# Fitting a nanobody to a DUF1858 protein

This site on a bacterial DUF1858 domain-containing protein mixes greasy methionine, leucine and valine side chains with charges of both signs. A binder must cover the nonpolar surface while leaving each charge either a partner or access to water.

Target sequence: MKVLDLKKSLKEIVEEHPEVLDIMKELGFNEIVKPGMINTVGRVMTIPKGALMRGIDLDKIKETFKSKGFEIKD

Starting nanobody: EVQLVESGGGLVQAGGSLRLSCAASGSIEDIDILGWYRQAPGKQRVVVASILTEPLKIYSNSVKGRFTISRDNAKNTVYLQMNSLKPEDTAVYYCWLLTGSDEQYWGQGTQVTVSS

Predicted starting complex, target first:
Amino acid sequence: MKVLDLKKSLKEIVEEHPEVLDIMKELGFNEIVKPGMINTVGRVMTIPKGALMRGIDLDKIKETFKSKGFEIKD
Amino acid sequence: EVQLVESGGGLVQAGGSLRLSCAASGSIEDIDILGWYRQAPGKQRVVVASILTEPLKIYSNSVKGRFTISRDNAKNTVYLQMNSLKPEDTAVYYCWLLTGSDEQYWGQGTQVTVSS
Repeated sequence: MKVLDLKKSLKEIVEEHPEVLDIMKELGFNEIVKPGMINTVGRVMTIPKGALMRGIDLDKIKETFKSKGFEIKD
Repeated sequence: EVQLVESGGGLVQAGGSLRLSCAASGSIEDIDILGWYRQAPGKQRVVVASILTEPLKIYSNSVKGRFTISRDNAKNTVYLQMNSLKPEDTAVYYCWLLTGSDEQYWGQGTQVTVSS
């Protein structure tokens, strides 16, 4: 069972589940998933913060990850 | 308690420029993210630009290349430089911030009207 903990940083999530990078790109997070950004900004960025910055519905993001086999931990 | 005070809106001809300012005051200890949303008549409020740090600025596709967001941490102020304005940019622009404790605050809105 893959768990997506929304309190973890993007860097931590990607280290635990490398496939998350592609899913984030699919959801419209094109800038943060570039090399170099995940190792810098990704240390302080979380999925909820990124959604707020981009005006993306967090519920839509959660449903996408659930469809990819993740269980969401808030 | 945090208060947001917006200024700089107004009427401008297409192709013109405006600069919006938003000063945050009150009990501000950790401002994490600052940004601008806008709401055109009959439309939903949508993101325009957000800034975490100078290297991490996010713009909507409709304003990329025309608008520039910046922040002055000493003054707790966020700016939106709007160039090459179009009639479709007409909207109420809202300043928005997120604290490090995930509290959200919104300004009262400032009207921007771009005539053709």

Every structure and outcome here is computed, and none is measured. Numbering runs sequentially along each chain, without an antibody scheme, and residues belong to the binder unless marked as the target's.

At the start, Ile33, Ser50, Leu52 and Leu56 surround target Met53, while Trp96, Leu98 and Gln104 meet target Leu52. Asp32 forms a salt bridge with target Lys49.

## 1. Ile58Glu

Is predicted binding gained or reduced with Ile58Glu? Neither; it is about unchanged. In CDR2, Ile58 rests against target Arg54. Glutamate adds a salt bridge there and a hydrogen bond to the backbone of target Glu31, but the cost of partly burying a charge may cancel these gains. The starting design stays.

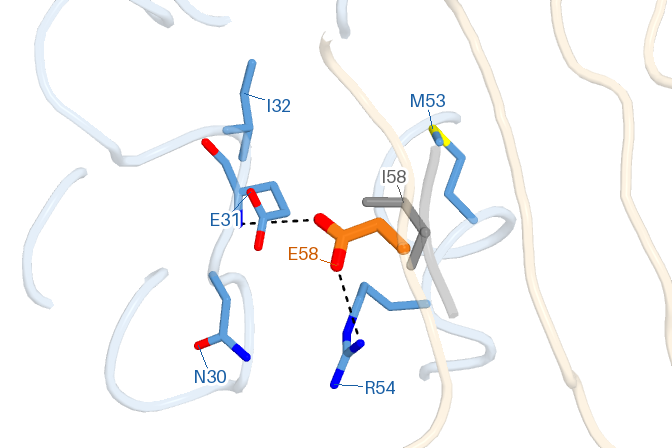
Ile58Glu beside target Glu31, Met53 and Arg54, with the old side chain gray, the new one orange and target residues blue. Throughout, dashed lines are the polar contacts of just the one model drawn; the text follows the consensus of the predictions, so the two can differ.

## 2. Ile33Met and Leu56Gln

Relative to the best design so far, would Ile33Met with Leu56Gln be expected to raise or lower binding? Lower it, most likely. Ile33 in CDR1 touches target Lys49 and Met53, and Leu56 in CDR2 touches target Val41 and Met53. The variant cannot be placed reliably and is dropped. A polar amide may suit this greasy patch poorly, though either edit could be responsible.

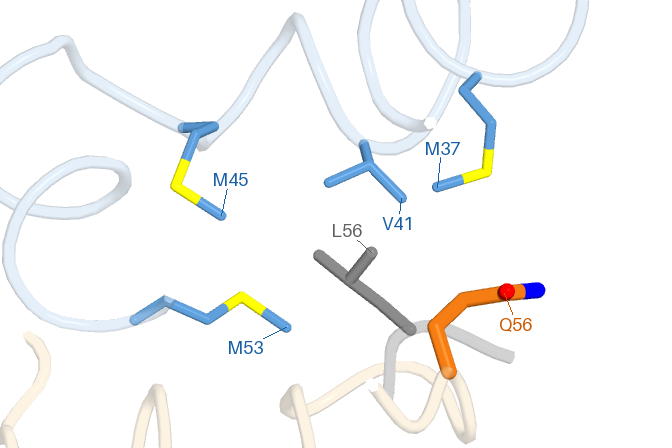
Leu56Gln near target Met37, Val41, Met45 and Met53.

## 3. Ile51Thr

What happens to predicted binding if we go with Ile51Thr? Very little. Both side chains only graze target Met53 from CDR2, so the added polarity probably matters little to the interface. Ile51 stays.

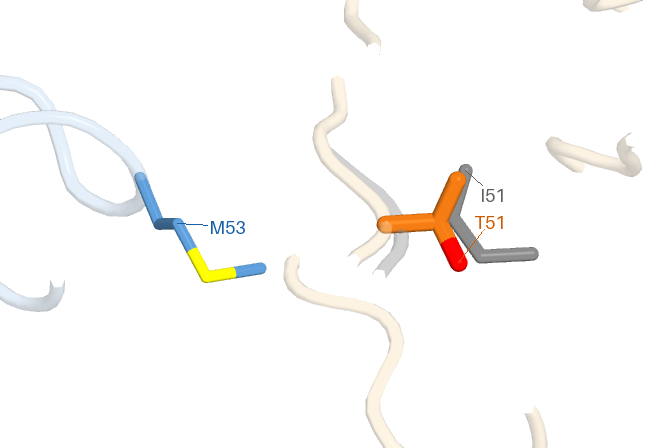
Ile51Thr near target Met53.

## 4. Thr99Asp and Gly100Thr

Do Thr99Asp and Gly100Thr damage the modelled interface? No, binding likely holds. Neither CDR3 position makes lasting contact with the target, before or after, and neither edit is kept.

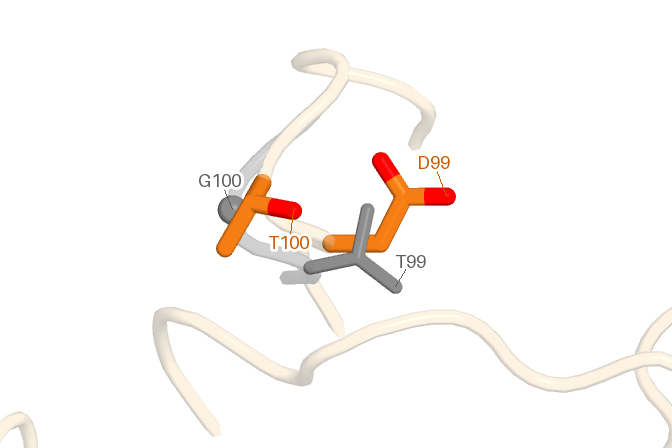
Thr99Asp and Gly100Thr, with no target residue close enough to draw.

## 5. Pro55Ser and Ile58Glu

Is the variant with Pro55Ser and Ile58Glu predicted to hold the target as well as before? Yes, and even better, so both edits carry forward. Glu58 again pairs with target Arg54, and Ser55 brushes target Met37 where proline made no steady contact. Since Ile58Glu alone is neutral, the serine seems to matter, alone or in combination, perhaps by letting CDR2 relax.

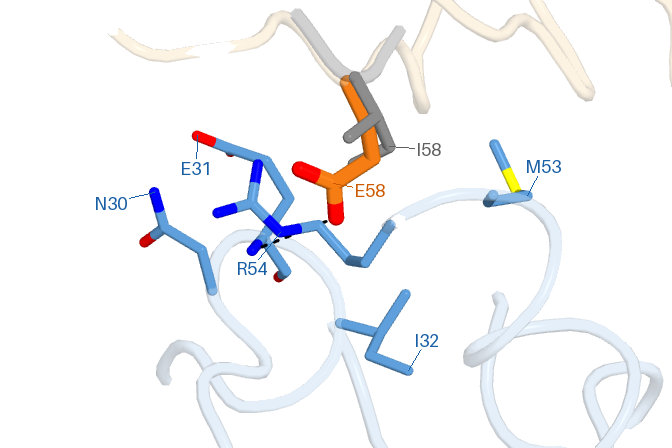
Ile58Glu among target Glu31, Met53 and Arg54.

## 6. Trp96Phe

What does Trp96Phe do to predicted affinity? It raises it, and the edit is kept. Either ring at this CDR3 position lies against target Leu52, but with phenylalanine, framework Tyr37 also presses on that leucine. The smaller ring may allow a closer fit.

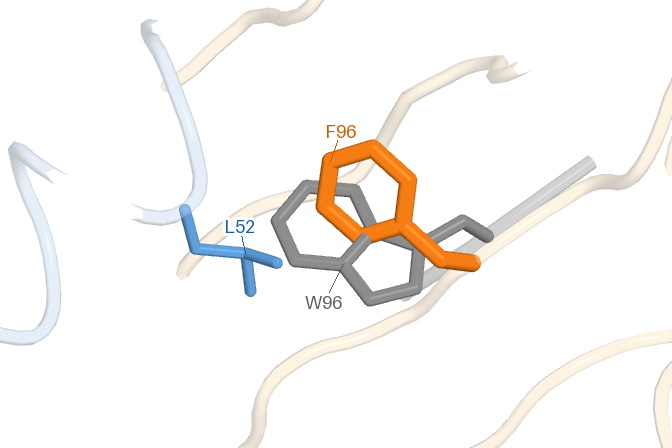
Trp96Phe beside target Leu52.

## 7. Asp32Thr and Leu56Arg

Is predicted binding gained or reduced with Asp32Thr and Leu56Arg? Greatly reduced, so both are discarded. Threonine lacks the charge with which Asp32 pairs with target Lys49. Arginine brings a charge to where Leu56 contacts target Ile32, Met37, Val41 and Met53. Either could hurt, and no trustworthy bound structure emerges.

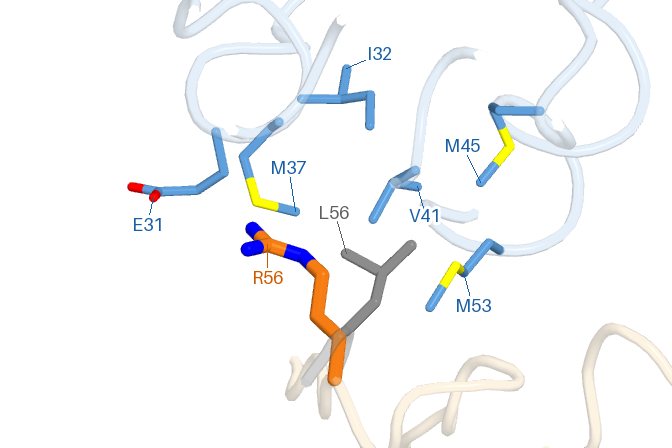
Leu56Arg near target Ile32, Met37, Val41 and Met53.

## 8. Ser50Tyr and Leu52Ala

Would Ser50Tyr with Leu52Ala be expected to raise or lower binding? Lower it sharply, and neither is kept. Both original CDR2 residues touch target Met53, and Ser50 hydrogen-bonds to its backbone. Tyrosine may crowd this spot while alanine removes nonpolar cover, but the variant's placement is too uncertain to tell.

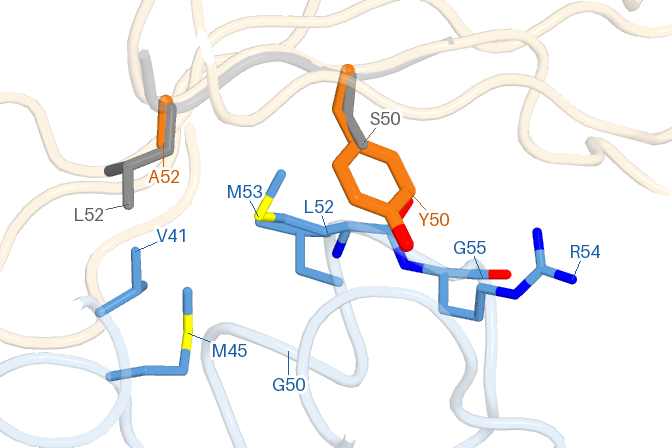
Ser50Tyr and Leu52Ala laid onto the earlier design's pose, near target Val41, Met53 and Arg54.

## 9. Asp30Ile and Glu58Ile

What happens to predicted binding with Asp30Ile and Glu58Ile? It stays roughly level. Position 30 in CDR1 has no steady contact either way. Ile58 gives up the salt bridge but lies against target Met53 and Arg54, so nonpolar contact may compensate. The best design so far stands.

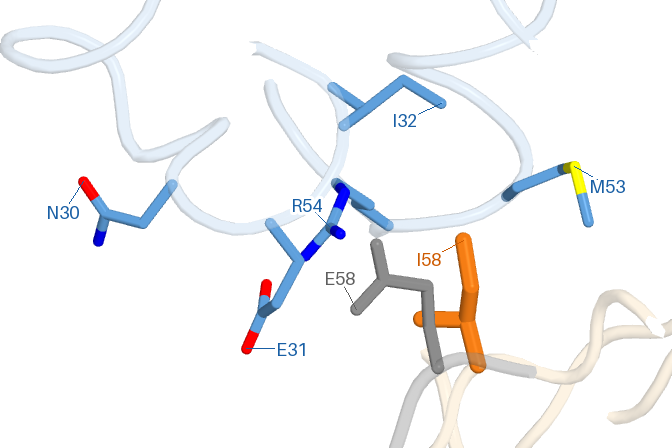
Glu58Ile beside target Glu31, Met53 and Arg54.

## 10. Thr53Arg

Does Thr53Arg damage the modelled interface? No, binding likely holds. Neither residue at this CDR2 position engages the target steadily, and Glu58 loses its hydrogen bond to the backbone of target Glu31 at no evident cost. The edit is set aside.

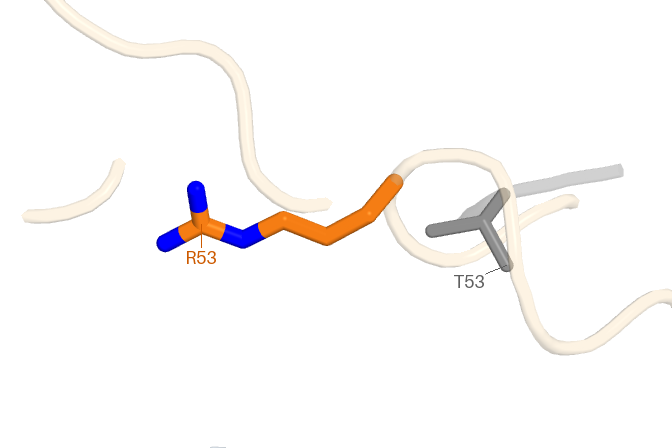
Thr53Arg, with no target residue near enough to show.

## 11. Asp32Gln and Ile33Phe

Is the variant with Asp32Gln and Ile33Phe expected to hold on as well as before? No, far less well, and it is dropped. Glutamine cannot keep the salt bridge to target Lys49, and phenylalanine may be too bulky where Ile33 meets target Lys49 and Met53. With no dependable model of the complex, both remain guesses.

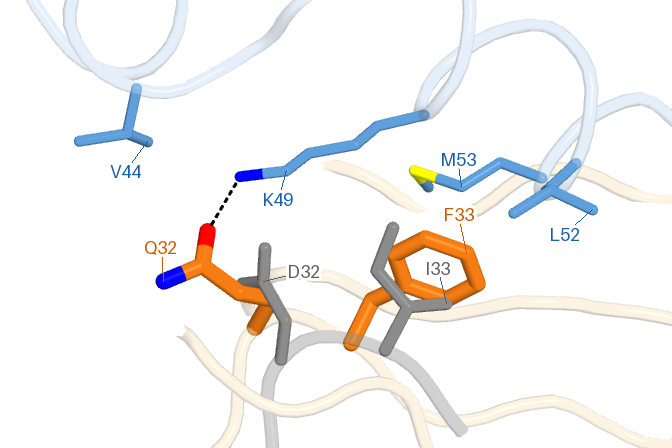
Asp32Gln and Ile33Phe near target Val44, Lys49, Leu52 and Met53.

## 12. Glu58Lys

What does Glu58Lys do to predicted affinity? It reduces it, so Glu58 stays. Lysine pairs with target Glu31 but puts a positive charge beside target Arg54, glutamate's former partner. Tyr59 loses its backbone hydrogen bond to that arginine, and Leu56 loses contact with target Met53. Repulsion plausibly outweighs the new salt bridge.

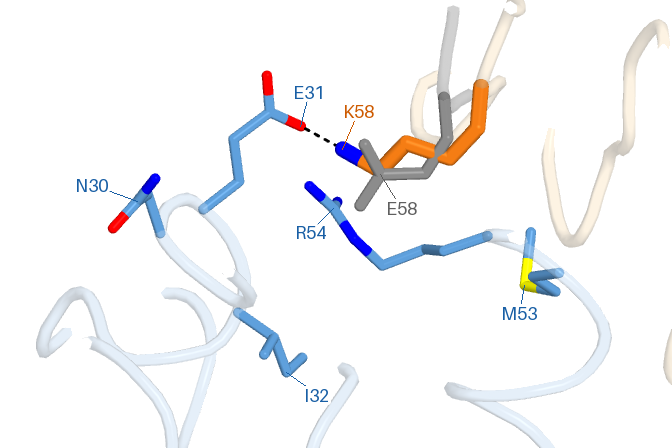
Glu58Lys near target Glu31 and Arg54.

## 13. Ile31Asp and Leu98Val

Is predicted binding gained or reduced with Ile31Asp and Leu98Val? Gained, and both carry forward. Ile31 in CDR1 has no steady contact, whereas Asp31 touches target Val44 and makes a backbone hydrogen bond to target Lys49. Val98 in CDR3 retains leucine's contacts with target Lys49 and Leu52. Asp102 now reaches target Thr46 and Lys49, while Asp32 loses its salt bridge. The loops seem to resettle, and neither edit can take sole credit.

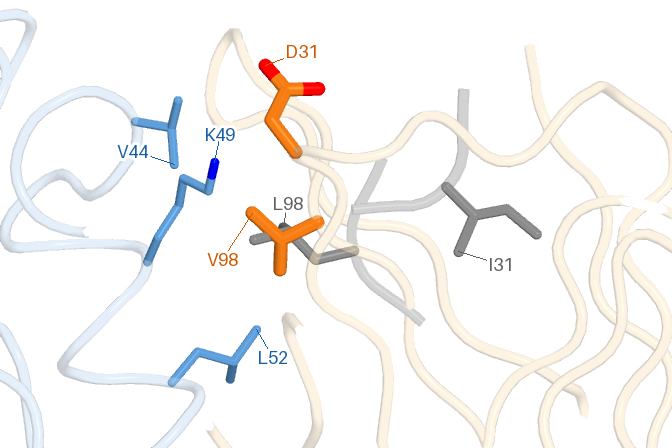
Ile31Asp and Leu98Val near target Val44, Lys49 and Leu52.

## 14. Glu58Met

Would Glu58Met be expected to raise or lower binding? Neither, most likely. Methionine trades the salt bridge for packing against target Arg54, which framework Val47 also touches again. This suggests once more that nonpolar contact can substitute for the charge pair. Glu58 stays.

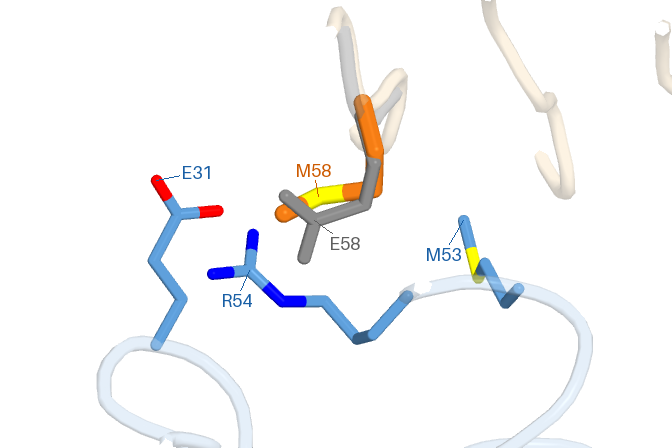
Glu58Met beside target Glu31, Met53 and Arg54.

## 15. Leu56Trp and Gly100Asp

What happens to predicted binding with Leu56Trp and Gly100Asp? It weakens, and both are discarded. Tryptophan keeps leucine's partners and adds target Ile32 and Met37. Asp100 forms a salt bridge with target Lys49, which glycine only skims. Meanwhile, Glu58 loses packing against target Glu31, as does Asp102 against target Lys49. Crowding is possible, but the contacts do not clearly explain the decline.

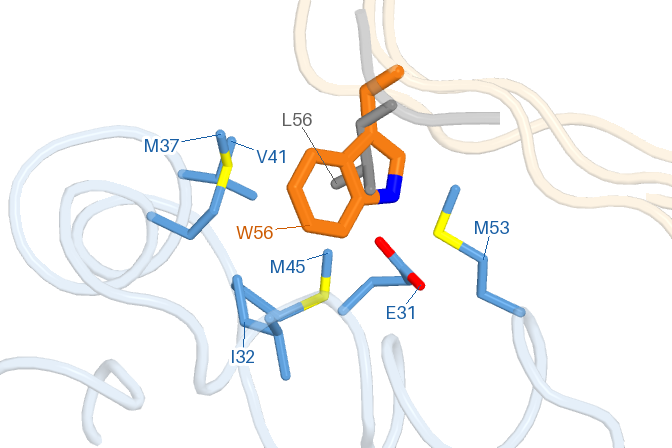
Leu56Trp near target Ile32, Met37, Val41 and Met53.

## 16. Thr53Arg

Does Thr53Arg damage the modelled interface now that Asp31 and Val98 are present? No, it likely benefits binding, and it is kept. Unlike threonine, arginine lightly brushes target Thr40, Val41 and Val44. Binder Leu52 regains target Met53, and Val47 and Tyr59 regain target Arg54, although Ile33, Val98 and Asp102 each lose a contact. The same edit is neutral in variant 10, so its benefit appears to depend on the surrounding loops.

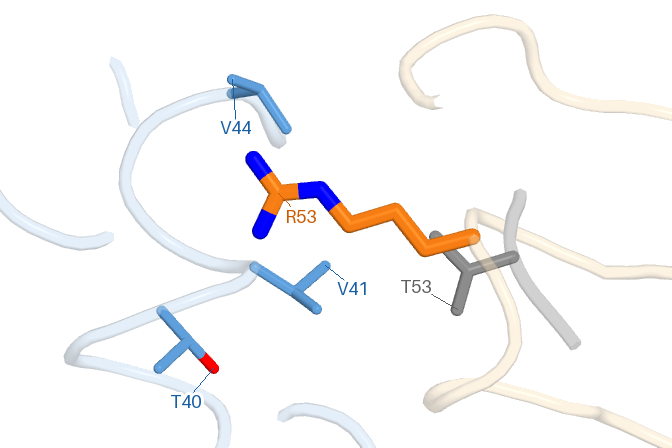
Thr53Arg near target Thr40, Val41 and Val44.

## What this target wants

Variant 16 is the best overall and is predicted to bind far better than the start. It carries Ile31Asp, Thr53Arg, Pro55Ser, Ile58Glu, Trp96Phe and Leu98Val.

Final nanobody: EVQLVESGGGLVQAGGSLRLSCAASGSIEDDDILGWYRQAPGKQRVVVASILRESLKEYSNSVKGRFTISRDNAKNTVYLQMNSLKPEDTAVYYCFLVTGSDEQYWGQGTQVTVSS

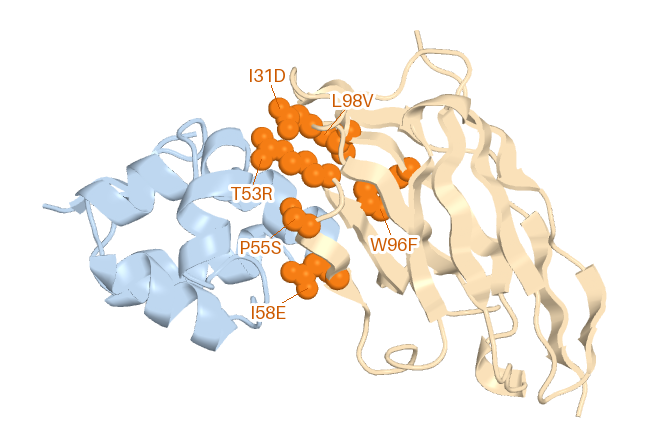
The final complex, with the target pale blue, the binder pale orange and side chains that differ from the start as orange spheres.

The predictions favor surrounding target Met53 with medium-sized aliphatic side chains at binder positions 33, 52 and 56, plus a small hydrogen-bonding serine at 50. Against target Leu52, they favor Tyr37 with phenylalanine rather than tryptophan at 96. Beside target Arg54, position 58 accepts glutamate, isoleucine or methionine, but lysine fares worse. Target Lys49 ends up paired with an acid, Asp102. Ser55, Asp31, Val98 and Arg53 are favored in the combinations tested.

Variants that put polar, charged or bulky residues at 56, or alter 33, 50 or 52, all fare worse, though each carries two edits. The predictions therefore favor preserving that core and adjusting the positions around it.